# Tuning a minibinder against a PadR regulator domain

The target was an Actinomycetes protein annotated as containing a PadR transcription regulator N-terminal domain.

Target sequence: MAHVILALLLLMPGSLYDLVKRFEASVSLFYSASNGSIKRALDQLLASGQIELADSERQPRGRRVYRVTAAGAEAFHAWATGPISGDLETAMLARVHFLGLLEASERPAVLRGLEARAAAELEGLEAAKGELHGAEVAPEHREVFAWQLATLDYGIGSTRHARDWLRGLIDEADAA

Starting minibinder: DLPRAIVDRVARRLGLDPNSEALRPFFERVYDYLEAAEAAGDSEEELRRLARIWLLRNLWVLRRAQRRAEDADDDQ

Co-folded model of the target and the binder:
């Protein structure tokens, strides 16, 4: 949450209302947020000095406009170039979505980290499926387990697509 | 009890947290299935095999659900 808010404010300063609108317009397609969680993240970023109020945007009882400080820009950069954690799809879409905020020379390394994570997950899922090939299943469980296996097959397919997609992005970034 | 202990141990070896609130409804169903298998006379080894097969078939969706819940907590 905090790093996505920093990214949105790096693109353009804004109020809580502006950030809610920006989340709804694009980021909510792959990142879940509530107005309450956005507000809490803003308050924490303000308290930690990663964002500040823009003096020229003050209004009586109106919208408070925030902008990113040097410390906030450093925190965003550390996240954008740092270790990849959490759900693969959410992590890769968030990192790729904001790659334009990084220097062009930094983008291939970020993409390679994402591709390595996808390749490792794919290997683990393929190993899991391979183990299931030798497993005997009692007749009363065969139908249920077959349809559950279909969800593993979906996971393998989607993870392979992610890896291949990232490889394509790496090739494009390297050629530029 | 023995079915729960077996499921929890297998889950942890696969990187799953059986105490995760996001995964609780799934684990409750697996516990019920293993309790029924135990009541039907399945050995501890057969219960362990059933638990592993059940978790492996659902591994992708379970890891995804657990990681998404952790992402939400980390953002708060």
């Amino acid at each position: 949450m905090a790093h996505v808010i920093l990214a949105l404010l790096l693109l353009m300063p804004g109020s809580l209302y502006d950030l809610v609108k920006r989340f709804e317009a694009s980021v909510s397609l792959f990142y879940s947020a509530s107005n309450g969680s956005i507000k809490r993240a803003l308050d924490q970023l303000l308290a930690s000095g990663q964002i500040e109020l823009a003096d020229s945007e003050r209004q009586p009882r109106g919208r408070r406009v925030y902008r990113v400080t040097a410390a906030g820009a450093e925190a965003f950069h550390a996240w954008a170039t740092g270790p990849i954690s959490g759900d693969l799809e959410t992590a890769m879409l968030a990192r790729v979505h904001f790659l334009g905020l990084l220097e062009a020379s930094e983008r291939p390394a970020v993409l390679r980290g994402l591709e390595a994570r996808a390749a490792a997950e794919l290997e683990g899922l393929e190993a899991a499926k391979g183990e299931l090939h030798g497993a005997e299943v009692a007749p009363e469980h065969r139908e249920v387990f077959a349809w559950q296996l279909a969800t593993l097959d979906y996971g393998i397919g989607s993870t392979r697509h992610a890896r291949d997609w990232l490889r394509g992005l790496i090739d494009e970034a390297d050629a530029a | 009890d023995l079915p729960r202990a077996i499921v929890d141990r297998v889950a942890r070896r696969l990187g799953l947290d059986p105490n995760s609130e996001a995964l609780r409804p799934f684990f409750e169903r697996v516990y019920d299935y293993l309790e029924a298998a135990e009541a039907a006379g399945d050995s501890e080894e057969e219960l362990r095999r059933l638990a592993r097969i059940w978790l492996l078939r659902n591994l992708w969706v379970l890891r995804r659900a657990q990681r998404r819940a952790e992402d939400a907590d980390d953002d708060q």

The 76-residue binder met the target through its third helix. Binder Ile53, Trp54, Leu56 and Arg57 lay against a largely hydrophobic patch including target Leu132 and Phe145, while Trp60 rested on target Leu125, Tyr154 and Gly155. Nearby, binder Arg52 formed a salt bridge with target Glu131, and Asn58 hydrogen-bonded to target Gln148. Farther along, binder Arg67, Arg68 and Asp71 met the target loop carrying Asp87.

All structures and binding outcomes here were computed, and none was measured. Each mutant was compared with its parent, the best design up to that point.

## 1. Arg67His

Arg67His was predicted to be neutral, so the parent stayed. Histidine still touched target Gly86 and Asp87, but gave up both a salt bridge to target Glu121 and an unfavorable approach to the positive target Arg117. Those effects may have canceled, perhaps helped by a new salt bridge from binder Arg64 to target Asp87.

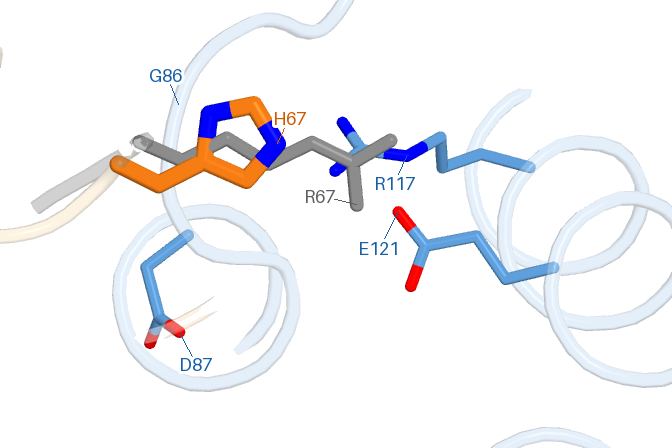
Arg67His beside target Gly86, Asp87, Arg117 and Glu121, with the old side chain gray, the new one orange and target residues blue. Only one of the repeated predictions is pictured each time, with dashes for its possible hydrogen bonds; the text counts only contacts that most of the models share.

## 2. Arg49Tyr and Asp71Lys

Together, Arg49Tyr and Asp71Lys were predicted to impair binding and were dropped. Tyr49 gained a hydrogen bond to the backbone of target Glu136. Lys71 leaned on target Tyr31, abandoning the aspartate's bond to the target Asp87 backbone, and binder Arg57 lost its bond to the target Phe145 backbone. The losses may have outweighed the gain.

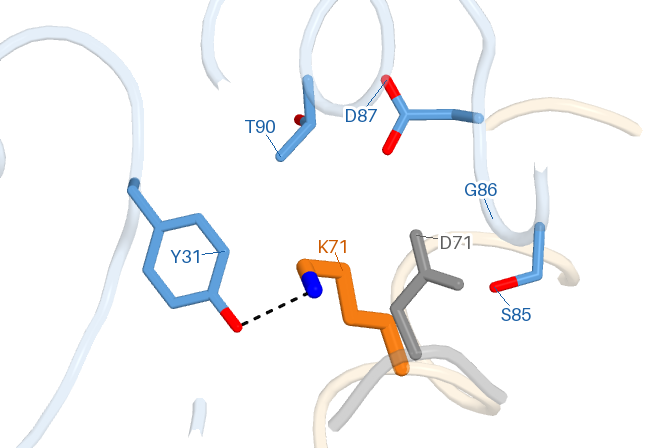
Asp71Lys with target Tyr31, Gly86 and Asp87.

## 3. Leu56Phe

The Leu56Phe mutant scored below the parent and was set aside. Phenylalanine touched the same target residues as leucine: Ala128, Glu131 and Leu132. The contacts did not explain the decline, though a broad, rigid ring may have fitted less comfortably.

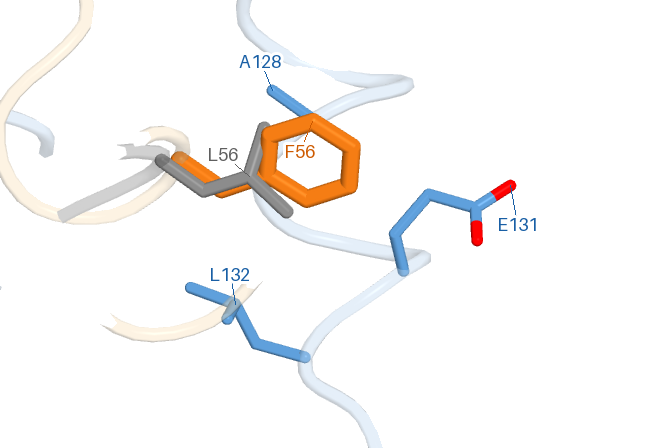
Leu56Phe against target Ala128, Glu131 and Leu132.

## 4. Arg49Gln, Leu56Met and Asp71Ile

Combining Arg49Gln, Leu56Met and Asp71Ile was predicted to be deleterious, leaving the parent in place. Gln49 made no lasting contact, and Met56 kept leucine's partners. Ile71 nestled against target Tyr31, Gly86 and Thr90 but could not hydrogen-bond to the Asp87 backbone. That bond had also vanished in mutant 2, although neither mutant isolated its value.

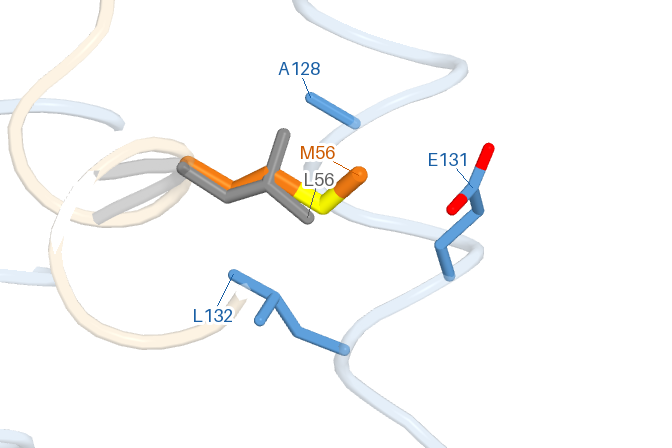
Leu56Met against target Ala128, Glu131 and Leu132.

## 5. Leu50Thr, Arg67Gly and Gln76Ser

With Leu50Thr, Arg67Gly and Gln76Ser, the design came out ahead in the prediction and became the parent. Thr50 stayed off the target, and Ser76 only grazed target Gln44. Gly67 removed both the attraction to target Glu121 and the repulsion from target Arg117.

Elsewhere, binder Arg64 paired with target Asp87, Leu59 settled on target Leu125, and Arg57 moved its hydrogen bond to target Gln148, while binder Trp54 slipped off target Phe145. This rearrangement may have helped, but no single swap could be credited.

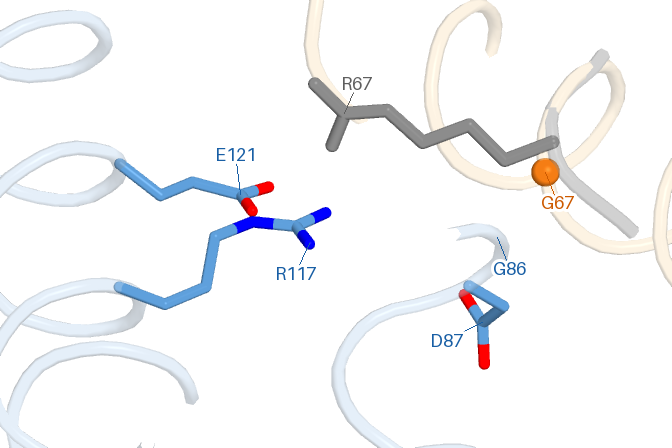
Arg67Gly with target Gly86, Asp87, Arg117 and Glu121.

## 6. Arg68Asn

Arg68Asn was predicted to bind worse and was not kept. Both side chains rested on target Asp87, and neither formed a salt bridge in this background. Arginine's length, or its longer-range attraction to the acidic loop, may have mattered.

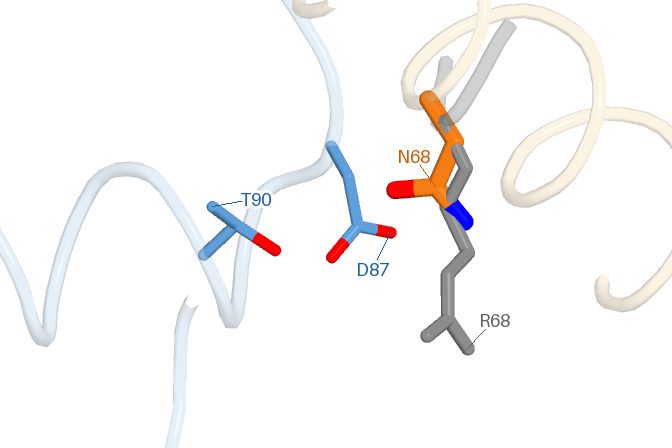
Arg68Asn near target Asp87 and Thr90.

## 7. Arg52Lys, Leu59Ile and Val61Ile

The mutant carrying Arg52Lys, Leu59Ile and Val61Ile came out behind in the prediction and was discarded. Lys52 preserved the salt bridge to target Glu131 but not arginine's close packing. Ile59, branched nearer the backbone than leucine, only brushed target Leu125. Ile61 reached target Thr151 more fully, apparently without compensating.

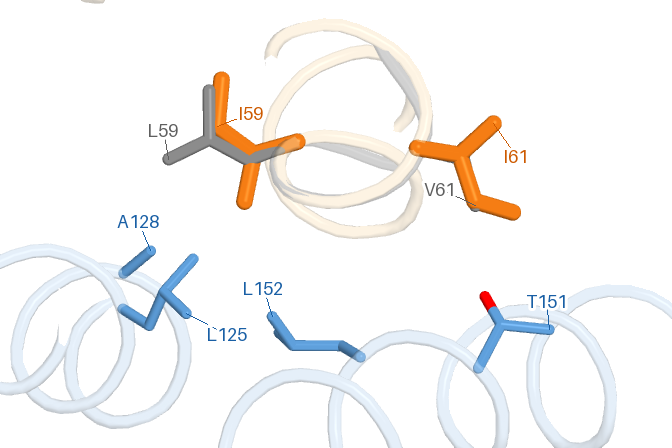
Leu59Ile and Val61Ile with target Leu125, Ala128, Thr151 and Leu152.

## 8. Arg52Lys and Arg64Tyr

Pairing Arg52Lys with Arg64Tyr scored far below the parent, which was retained. The mutant could not be placed reliably on the target, so its contacts were unknown. In the parent, Arg64 formed salt bridges with target Asp87 and Glu89, which neutral tyrosine could not supply. Since Lys52 had appeared in a milder decline, Tyr64 was the likelier cause.

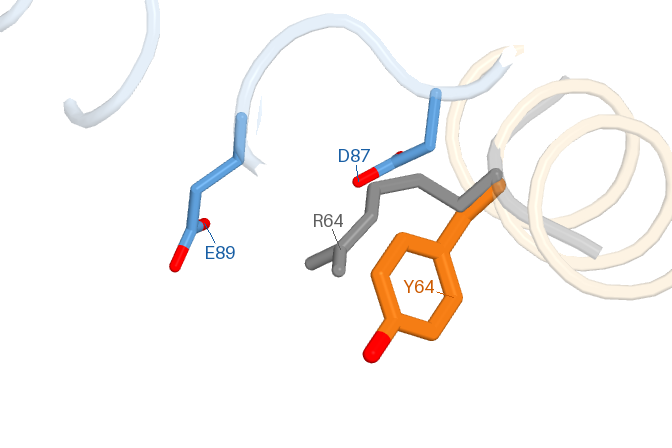
Arg64Tyr near target Asp87 and Glu89, with the mutant laid onto the parent's pose.

## 9. Leu56Phe and Gly67Lys

Leu56Phe with Gly67Lys was predicted to impair binding severely, and neither was adopted. No trustworthy binding arrangement emerged. Phe56 had already been unfavorable alone, and Lys67 might have restored repulsion from target Arg117. The starting design had tolerated arginine there, however, so charge alone was an incomplete explanation.

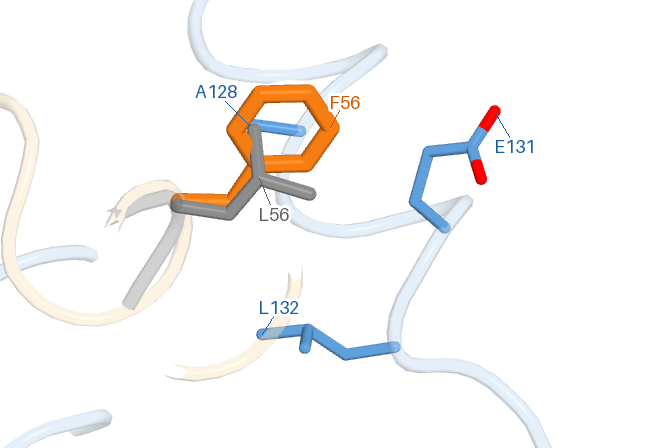
Leu56Phe with target Ala128, Glu131 and Leu132.

## 10. Ser76Tyr

Ser76Tyr scored about level with the parent, which remained in place. The binder's last residue traded a glancing contact with target Gln44 for one with target Arg40. An aromatic ring probably had little to grip at this fringe.

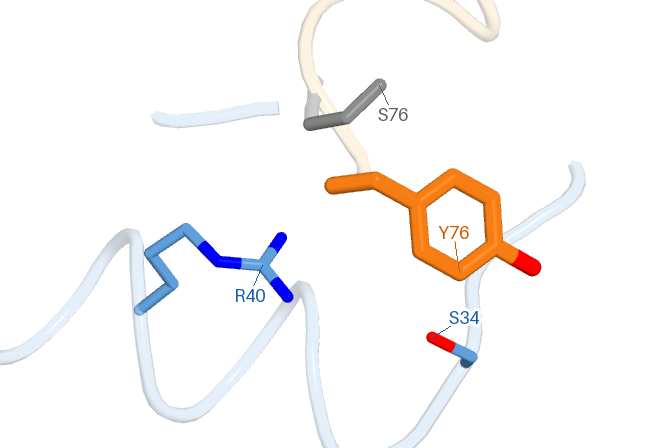
Ser76Tyr near target Ser34 and Arg40.

## 11. Tyr33Leu, Leu59Ile and Arg68Lys

The swaps Tyr33Leu, Leu59Ile and Arg68Lys were jointly predicted to be deleterious and went no further. Leu33, on the second helix, lost tyrosine's faint contact with target His141. Ile59 again loosened from target Leu125, and binder Ile53 left target Leu132, while Lys68 stayed on target Asp87. Thinner hydrophobic packing was a plausible cause.

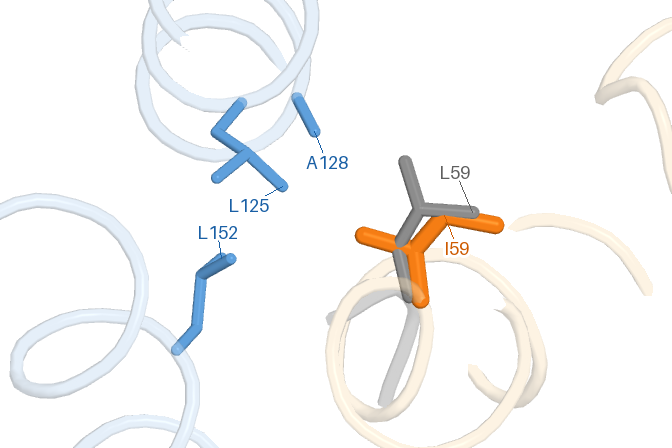
Leu59Ile with target Leu125, Ala128 and Leu152.

## 12. Ala36Glu and Arg57Met

Ala36Glu and Arg57Met together were predicted to improve binding, giving a new parent. Glu36 made no persistent target contact. Met57 gave up arginine's hydrogen bond to target Gln148 and lay among target Leu132, Phe145 and Leu149, while binder Trp54 returned to Phe145. An uncharged side chain plausibly suited this greasy patch, although the swaps were not tested separately.

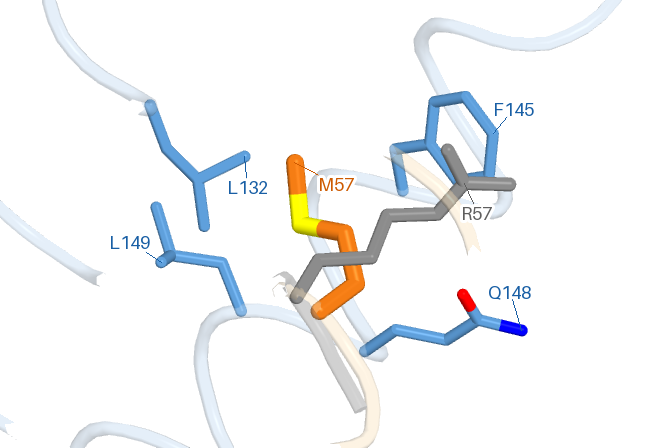
Arg57Met among target Leu132, Phe145, Gln148 and Leu149.

## 13. Asn58Asp and Arg64Val

The mutant with Asn58Asp and Arg64Val came out far behind in the prediction and was dropped. Asp58 lost asparagine's hydrogen bond to target Gln148. Short, neutral Val64 scarcely reached target Asp87 and forfeited the salt bridges to it and Glu89. The result echoed mutant 8, though either lost interaction could have contributed.

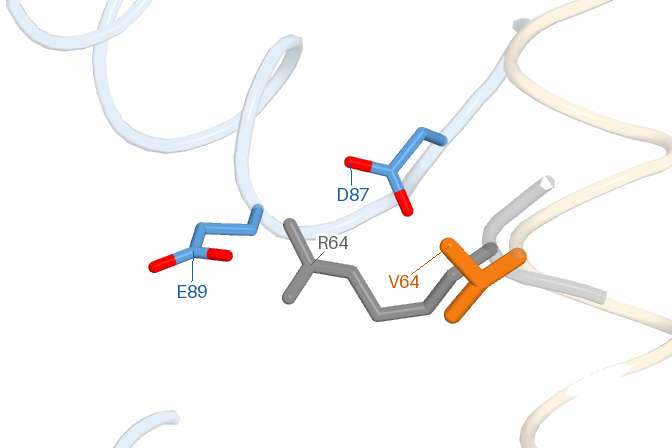
Arg64Val near target Asp87 and Glu89.

## 14. Leu56Lys

Leu56Lys was predicted to bind worse, so leucine stayed. Lysine kept the same target neighbors and added a salt bridge to Glu131, but binder Arg52 lost both its bridge and its packing there. The swap apparently just exchanged one ion pair for another while bringing a charge close to hydrophobic target Leu132.

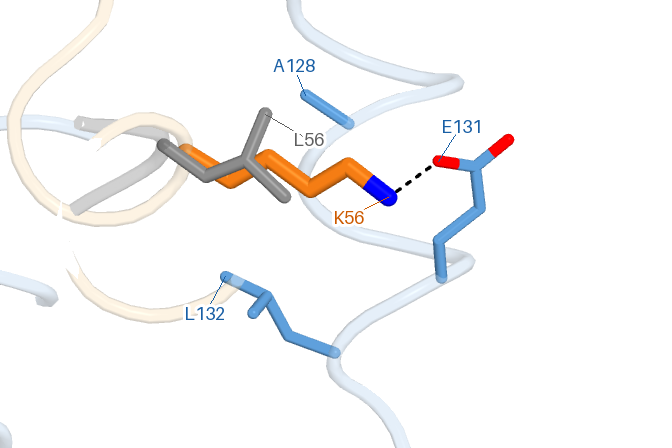
Leu56Lys against target Ala128, Glu131 and Leu132.

## 15. Leu56Phe and Arg63His

Leu56Phe combined with Arg63His scored below the parent and was not retained. Phe56 kept leucine's partners, but binder Arg52 stopped packing against target Glu131. His63 touched and hydrogen-bonded to target Glu121, replacing arginine's salt bridge. Given the earlier result for Phe56 alone, histidine's share was uncertain.

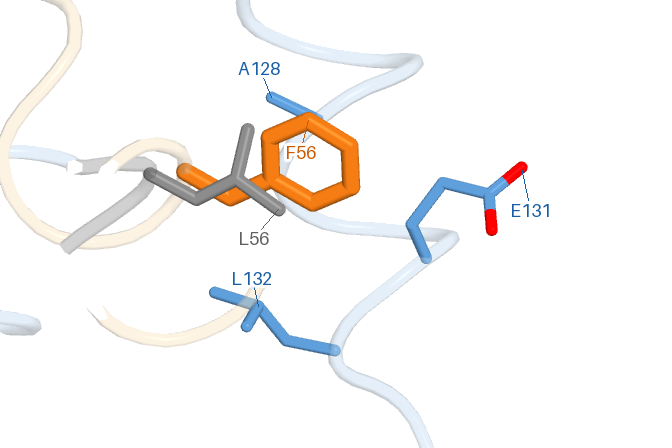
Leu56Phe beside target Ala128, Glu131 and Leu132.

## 16. Met57Ala

Met57Ala was predicted to be beneficial and was carried forward. Alanine no longer reached target Leu132 but still touched Phe145 and Leu149. On the second helix, binder Tyr33 packed against target His141 and Glu36 hydrogen-bonded to it, despite approaching the like-charged target Glu140. The smaller side chain may have let the binder seat more snugly.

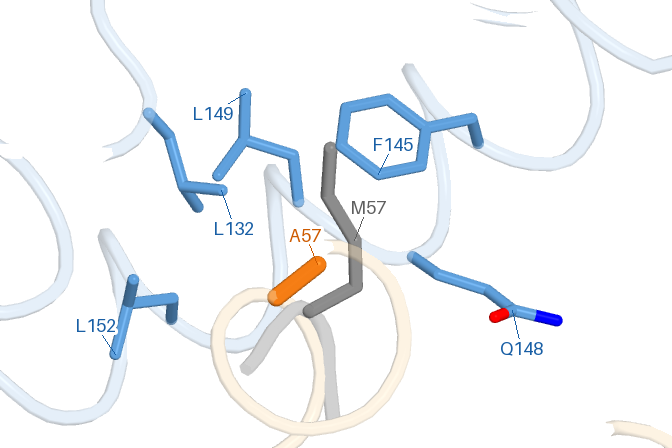
Met57Ala with target Leu132, Phe145, Gln148, Leu149 and Leu152.

## The resulting design

Mutant 16 was the best overall, scoring far above the start with a confidently modeled interface. It carried Ala36Glu, Leu50Thr, Arg57Ala, Arg67Gly and Gln76Ser.

Final sequence: DLPRAIVDRVARRLGLDPNSEALRPFFERVYDYLEEAEAAGDSEEELRRTARIWLLANLWVLRRAQGRAEDADDDS

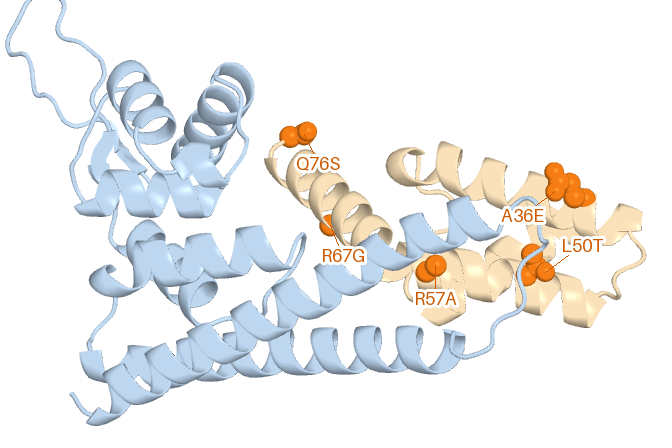
The final complex, with the target pale blue, the binder pale orange and side chains that differ from the start as orange spheres.

## What this target wants from a binder

The predictions favored a helix with a well-fitted nonpolar center: leucine at binder position 56, alanine at 57 against target Phe145 and Leu149, and probably leucine at 59 against target Leu125. Binder Ile53, Trp54 and Trp60 completed this surface, although they were never varied.

Around that center, the favored designs matched arginines to target acids: Arg52 to Glu131, Arg63 to Glu121, Arg64 to Asp87 and Glu89, and Arg68 beside Asp87. Binder Asn58 hydrogen-bonded to target Gln148, and Asp71 to the target Asp87 backbone. Apart from Arg68, the evidence for these polar residues came from combined swaps. Binder position 67 did not need its arginine, and position 76 accepted serine or tyrosine.

The predictions argued against phenylalanine or lysine at binder position 56, a long side chain at 57 and asparagine at 68. Replacing Arg64 deserved particular caution, since both mutants that did so suffered large predicted losses.